# Fitting a minibinder to an Alteromonas regulator

A phenylalanine on one of the target's helices offers a broad, greasy ring for a binder to nestle against. The target is a helix-turn-helix transcriptional regulator from Alteromonas, and the design is an 84-residue minibinder. All structures and binding effects here are computed estimates, untested by experiment.

Target sequence: MQSLSHPPHPGQYFQDKYLFKGKATLTELASAMSISTTLALEFSHGLLDVDYPKAVALGRYTKTSPTFWLALQREYDEHIADFIKQVESFRPEEVVQLHNVA

Starting binder: MLSPEEREELAAELFAEIVRTLRRGDDDEKIIELAEELEAVANNPEWQELAMKIKEVAQVMERRRRRRRRRRGGEGEEEEEEEQ

A model of the two together, with the target as the first chain:
């Protein structure tokens, strides 16, 4: 059906653009978002969602608009929901064709 | 050692069970386990990539459900609506 790739979760985006680039640390992220370092780690792995207060904090820290972070979260959630619906709708014969075709 | 044909049949059955579990919506951990098994038995990259994506999604679902339970204090569940 559609590509298996998807837009990154906002936290994964932050990890790729800030943490892995050495532009921020988990401690700095946790302070900026007013959360524990454990939650900051979960965020960076895409396991803590961005709500409005978190989007404001991220925008202030990264000098971007809060709407940027909210849009990333929305796009990720929509893709996840679409993927789940696609998986739920698979027919058995479509599954056979999937592994037979390569 | 399973034959390639036996691996394909097992992969299809694992995927079918994932679909049934997703439709029920009651056991994200089972979906993770099934996806790990599917990845292990799959003999082509498309099945392997599909299994990995399913596992990632199920982990997200499981974590969101666990977070909702912690916020309620353990007795009931309250779904927070994030427009995301």
């Amino acid at each position: 059906m559609q590509s298996l790739s998807h837009p990154p979760h906002p936290g994964q985006y932050f990890q790729d653009k800030y943490l892995f680039k050495g532009k921020a640390t988990l401690t700095e992220l946790a302070s900026a978002m007013s959360i524990s370092t454990t939650l900051a780690l979960e965020f960076s792995h895409g396991l803590l969602d961005v709500d409005y207060p978190k989007a404001v904090a991220l925008g202030r820290y990264t000098k971007t608009s809060p709407t940027f972070w909210l849009a990333l979260q929305r796009e990720y959630d929509e893709h996840i929901a679409d993927f789940i619906k696609q998986v739920e709708s698979f027919r058995p014969e479509e599954v056979v064709q999937l592994h037979n075709v390569a | 050692m399973l034959s390639p044909e036996e691996r394909e049949e097992l992969a299809a059955e694992l995927f079918a069970e994932i679909v049934r579990t997703l439709r029920r919506g009651d056991d994200d951990e089972k979906i993770i386990e099934l996806a790990e098994e599917l990845e292990a038995v799959a003999n082509n990259p498309e099945w392997q990539e599909l299994a990995m994506k399913i596992k990632e999604v199920a982990q997200v679902m499981e974590r969101r459900r666990r977070r909702r339970r912690r916020r309620r204090g353990g007795e009931g569940e309250e779904e927070e609506e994030e427009e995301q």

That ring is the target's Phe83. The binder meets it and the surrounding surface with its first and third helices. Each step changes the parent sequence, meaning the best design so far.

## 1. Leu22→Met/Arg64→Tyr

Honestly, Leu22→Met/Arg64→Tyr looks like a big step backward in predicted binding. The parent's Leu22 rests against target Ile84 and Val87, while Arg64 forms salt bridges with target Asp49 and Asp77. Methionine stays greasy, but tyrosine gives up the positive charge. The variant has no reliable pose, and either change could be responsible.

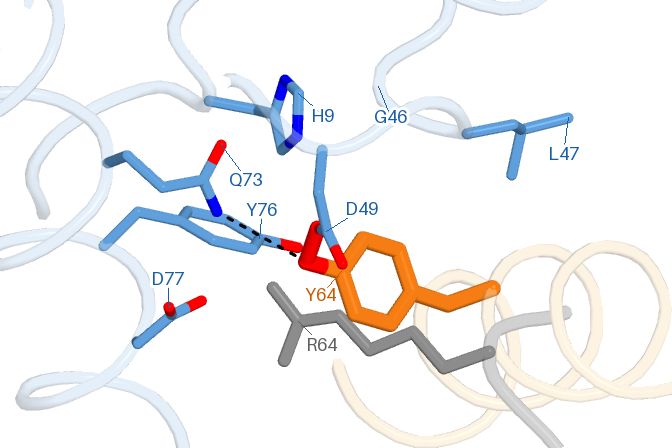
Arg64→Tyr near target Asp49 and Asp77, with the old side chain gray, the new one orange and target residues blue. Dashes in these pictures mark polar contacts in a single prediction; a bond that most other predictions lack is treated as absent in the text.

## 2. Ile54→Ser/Val57→Ala

The Ile54→Ser/Val57→Ala variant is predicted to bind worse than the parent. Both original residues touch target Phe83, and Val57 also reaches Ile80 and Ile84. The new pose is uncertain, but smaller side chains would plausibly leave this hydrophobic patch poorly covered.

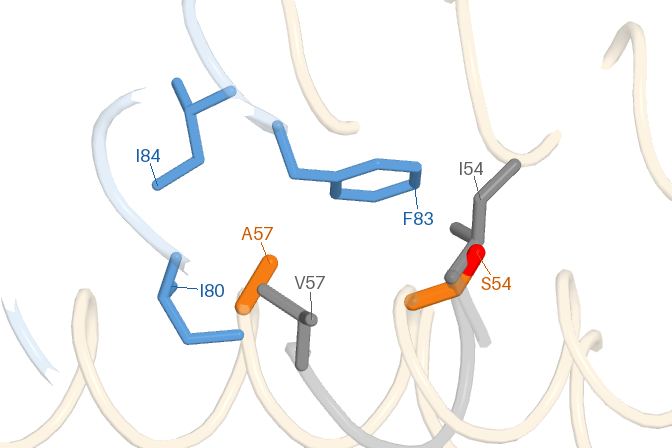
Ile54→Ser/Val57→Ala beside target Ile80, Phe83 and Ile84.

## 3. Phe15→Gln/Leu50→Met

What Phe15→Gln/Leu50→Met does, basically, is reduce predicted binding. Phe15 lies against target Val87 and Phe90, and Leu50 against target Phe83. A polar amide seems a poor substitute for the ring, though methionine may contribute too, and no dependable pose emerges.

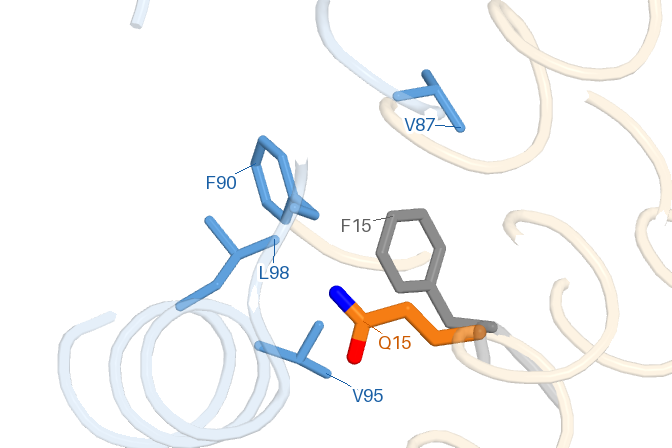
Phe15→Gln near target Val87 and Phe90, with the variant laid onto the parent's pose.

## 4. Leu50→Pro/Gln59→Ile

Here's my read on Leu50→Pro/Gln59→Ile: probably a large loss in modeled affinity. Leu50 helps cover target Phe83, whereas Gln59 only grazes target Leu47. Proline lacks the backbone hydrogen a helix needs, making it the natural suspect, but the paired changes and unsettled pose leave that unproven.

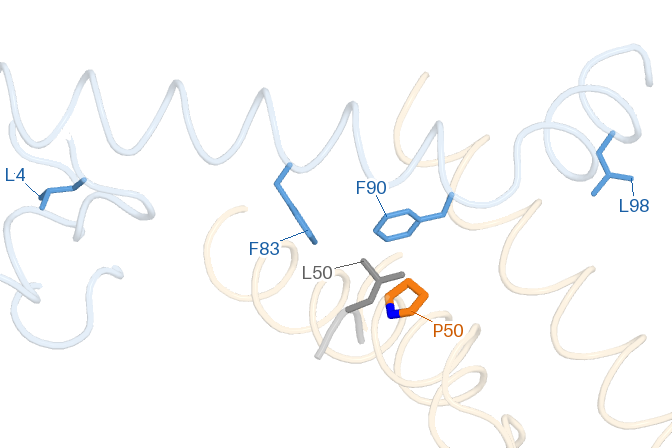
Leu50→Pro with target Phe83, Phe90 and Leu98.

## 5. Glu8→Gln/Val60→Thr

Glu8→Gln/Val60→Thr looks like a major setback in the predictions. Glu8 leans on target His99, and Val60 brushes target Gly46, Leu47 and Tyr76. One change removes a charge and the other adds a hydroxyl, both with little change in shape. The pose is unreliable, and these modest contacts don't explain such a drop.

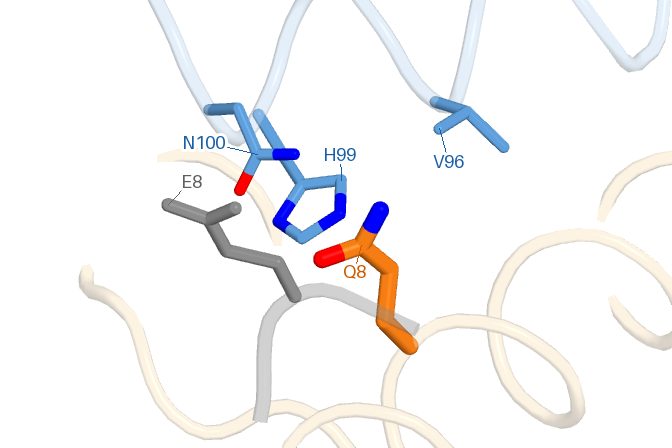
Glu8→Gln near target Val96, His99 and Asn100.

## 6. Arg23→Lys

The Arg23→Lys variant is a worse binder than the parent, by prediction. Arg23 lies along target Glu88 and hydrogen-bonds to its backbone. Lysine keeps the charge but yields no convincing pose, suggesting that arginine's reach and flat, hydrogen-donating tip matter.

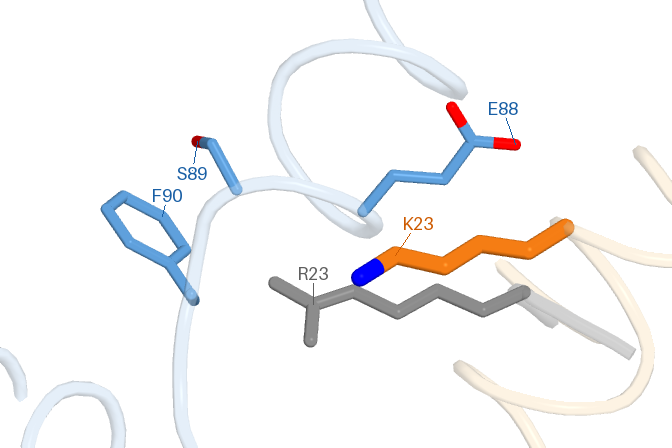
Arg23→Lys beside target Glu88, Ser89 and Phe90.

## 7. Gln59→Leu/Arg64→Glu

What Gln59→Leu/Arg64→Glu does is sharply reduce expected binding. Gln59 has little contact to lose, but glutamate puts a negative charge where Arg64 pairs with target Asp49 and Asp77. Repulsion is a reasonable guess, though the pose is unresolved and leucine's part is unknown.

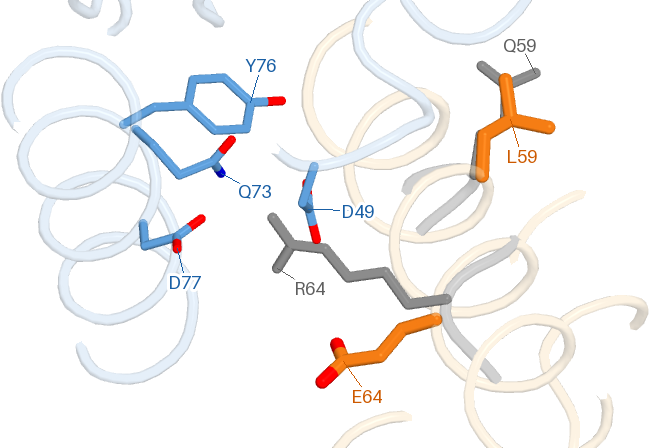
Gln59→Leu/Arg64→Glu laid onto the parent's pose, with target Asp49 and Asp77.

## 8. Arg64→His/Gln84→Asp

My read on Arg64→His/Gln84→Asp: probably a steep fall in computed affinity. The binder's Gln84, in its tail, has no lasting target contact. Histidine is shorter than arginine and mostly neutral, so it likely serves the target's aspartates poorly. The model cannot place this variant with confidence.

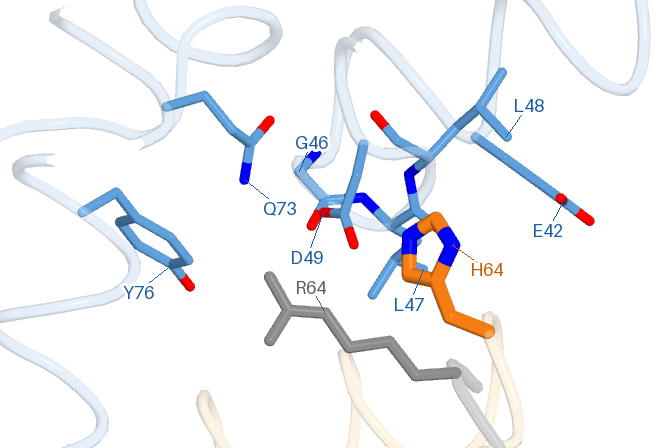
Arg64→His near target Asp49, Gln73 and Tyr76, overlaid on the parent's pose.

## 9. Arg67→Lys

Honestly, the Arg67→Lys mutant looks like a step backward in the model. Arg67 hydrogen-bonds to the backbone of target Leu47 and rests on Leu48. With lysine the pose becomes doubtful, so positive charge alone seems insufficient against this target loop.

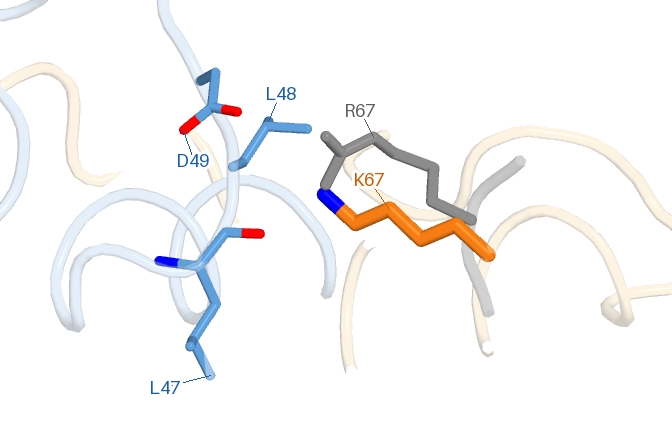
Arg67→Lys overlaid on the parent's pose, beside target Leu47, Leu48 and Asp49.

## 10. Glu46→Gly

The Glu46→Gly variant is predicted to bind far better than the parent. Glu46, in the third helix, only skims target Leu98 and Ala102, and glycine makes no steady contact. Elsewhere, binder Glu56 gains a hydrogen bond to target Tyr76. Removing a charged side chain, or loosening the backbone, may let the helix settle better, though the local contacts don't explain the gain. This becomes the parent sequence.

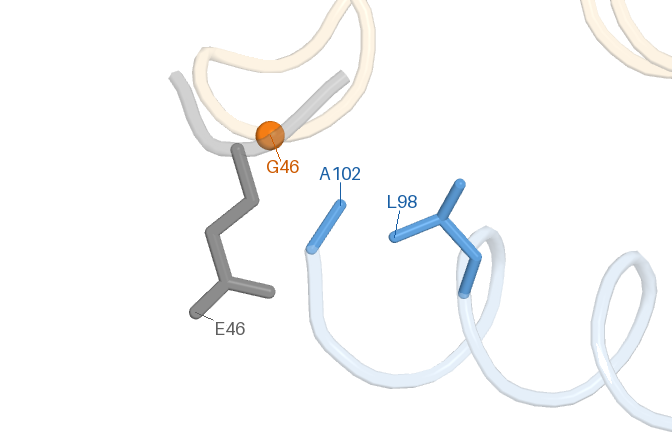
Glu46→Gly near target Leu98 and Ala102.

## 11. Arg64→Lys

What Arg64→Lys does, basically, is cut predicted binding severely. Lysine keeps the salt bridge to target Asp49 but loses the one to Asp77, and binder Phe15 loses touch with target Val95. This change isolates position 64: arginine's forked tip apparently spans the aspartates in a way lysine's amine cannot.

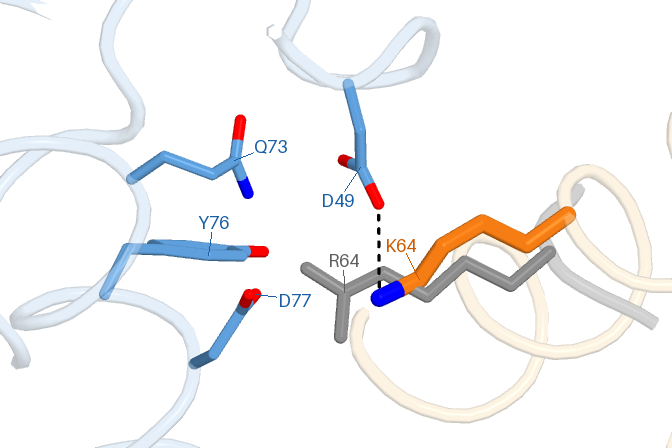
Arg64→Lys with target Asp49 and Asp77.

## 12. Ala12→Lys/Lys53→Asn

Here's my read on Ala12→Lys/Lys53→Asn: probably no real difference in modeled affinity. Position 12 trades a glancing contact with target Val95 for equally light ones with Pro92 and Val96. Lys53 now touches target His6, His79 and Phe83, hydrogen-bonding to His79; asparagine retains only Phe83. The histidine contacts seem dispensable, unless Lys12 compensates. The parent stays.

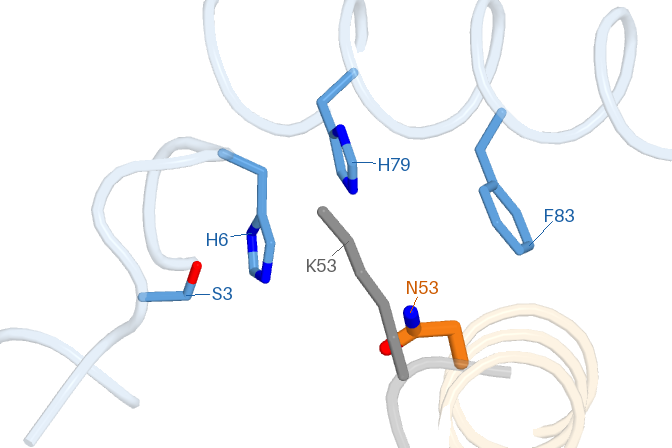
Lys53→Asn near target His6, His79 and Phe83.

## 13. Arg23→Thr/Arg64→Phe

Arg23→Thr/Arg64→Phe looks like a big step backward in computed binding. Threonine is probably too short for Arg23's hydrogen bond to the target's Glu88 backbone, and phenylalanine cannot form Arg64's salt bridges. No trustworthy pose emerges, and either loss could contribute.

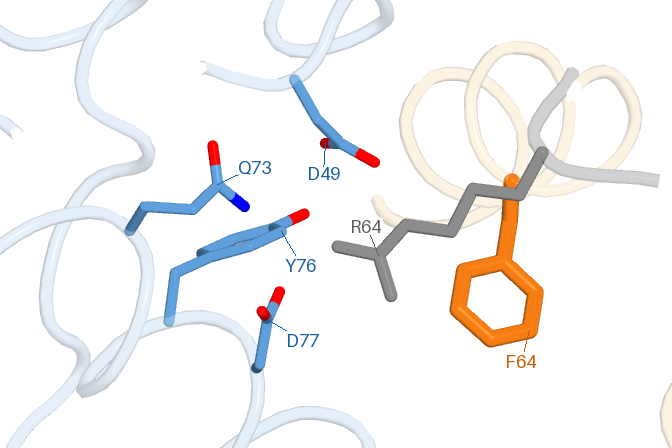
Arg64→Phe laid onto the parent's pose, near target Asp49 and Asp77.

## 14. Lys53→Phe/Arg70→Trp

The Lys53→Phe/Arg70→Trp variant is expected to bind better than the parent. Phe53 sits against target His79 and Phe83, giving up lysine's hydrogen bond and its contact with target His6. Position 70 has no steady contact before or after. The pose shifts, and binder Ala16 now meets target Pro92. Packing among rings is an appealing explanation, but neither change is tested alone. Both carry forward into the new parent sequence.

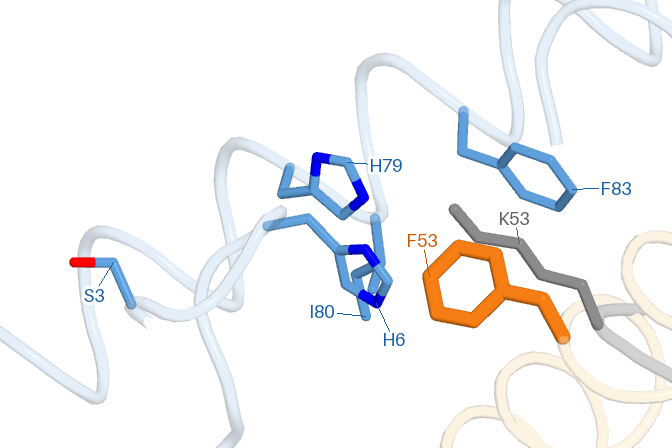
Lys53→Phe with target His6, His79 and Phe83.

## 15. Val19→Leu/Leu22→Ile

What Val19→Leu/Leu22→Ile does is greatly weaken predicted binding. Val19 fits against target Val87 and Phe90, and Leu22 against target Ile84, Val87 and Glu88. Both replacements remain hydrophobic, yet the pose turns uncertain, hinting that size and branching matter along the first helix.

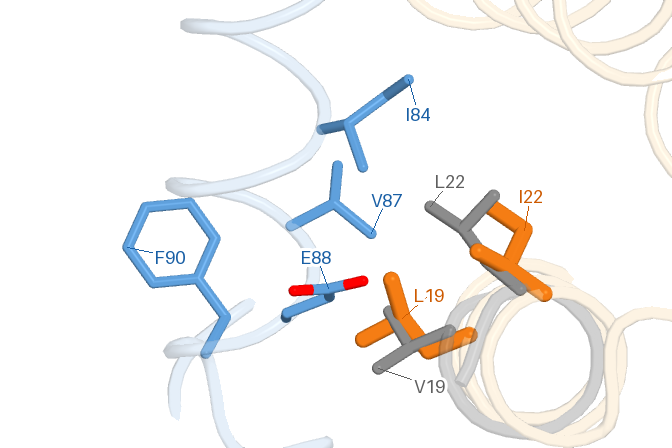
Val19→Leu/Leu22→Ile beside target Ile84, Val87, Glu88 and Phe90.

## 16. Glu56→Asn

My read on Glu56→Asn: probably a large loss in computed affinity. In this parent, Glu56 hydrogen-bonds to target Gln12 and Tyr76. Asparagine is shorter and uncharged, and may not reach those partners, though there is no firm pose to check.

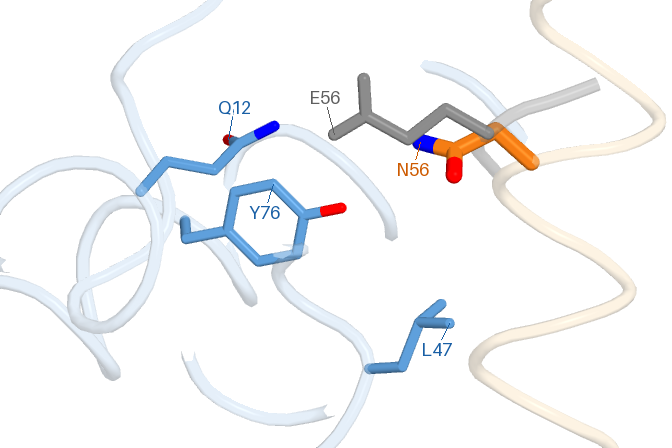
Glu56→Asn near target Gln12 and Tyr76.

## 17. Met61→Phe

Honestly, the Met61→Phe mutant looks like a serious setback in the model. Flexible Met61 lies against target Ile84. A rigid, bulkier ring may crowd that spot, but the variant's placement is too uncertain to show it.

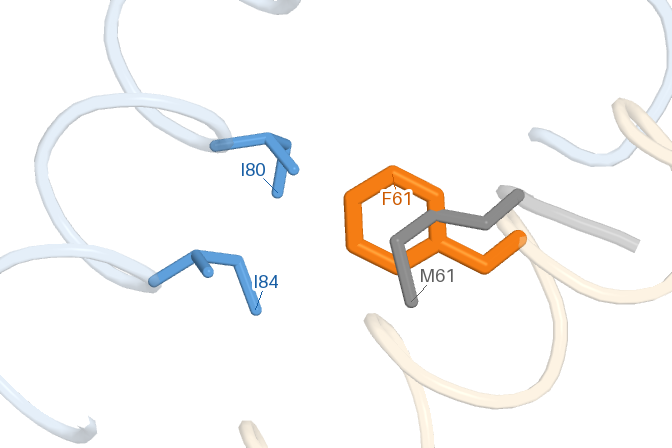
Met61→Phe beside target Ile80 and Ile84.

## What this target wants

The best design carries Glu46→Gly/Lys53→Phe/Arg70→Trp. It has a confidently modeled interface and is predicted to bind far better than the starting binder.

Final binder: MLSPEEREELAAELFAEIVRTLRRGDDDEKIIELAEELEAVANNPGWQELAMFIKEVAQVMERRRRRRRWRRGGEGEEEEEEEQ

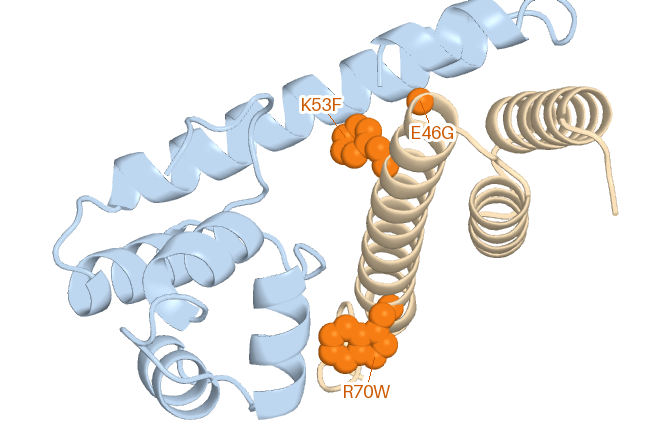
The final complex, with the target pale blue, the binder pale orange and the changed side chains as orange spheres.

The predictions favor a closely fitted hydrophobic center. Binder Leu50, Phe53, Ile54 and Val57 surround target Phe83, Met61 covers target Ile84, and Phe15, Val19 and Leu22 gather around target Val87. Position 53 seems the most adaptable, accommodating lysine, asparagine or a ring.

Around that center, they favor long polar side chains. Binder Arg64 bridges target Asp49 and Asp77, Arg23 bonds to the backbone of target Glu88 and Phe90, and Glu56 reaches target Gln12 and Tyr76. Arg63 and Arg67 pair with target Glu42, with Arg67 also holding the target's Leu47 backbone. At binder position 46, glycine is preferred to glutamate.

The models argue against lysine at binder positions 23, 64 and 67, asparagine at 56 and phenylalanine at 61. Less directly, since those changes come in pairs, they discourage proline in the third helix and shrinking or reshaping the other hydrophobic side chains at the center.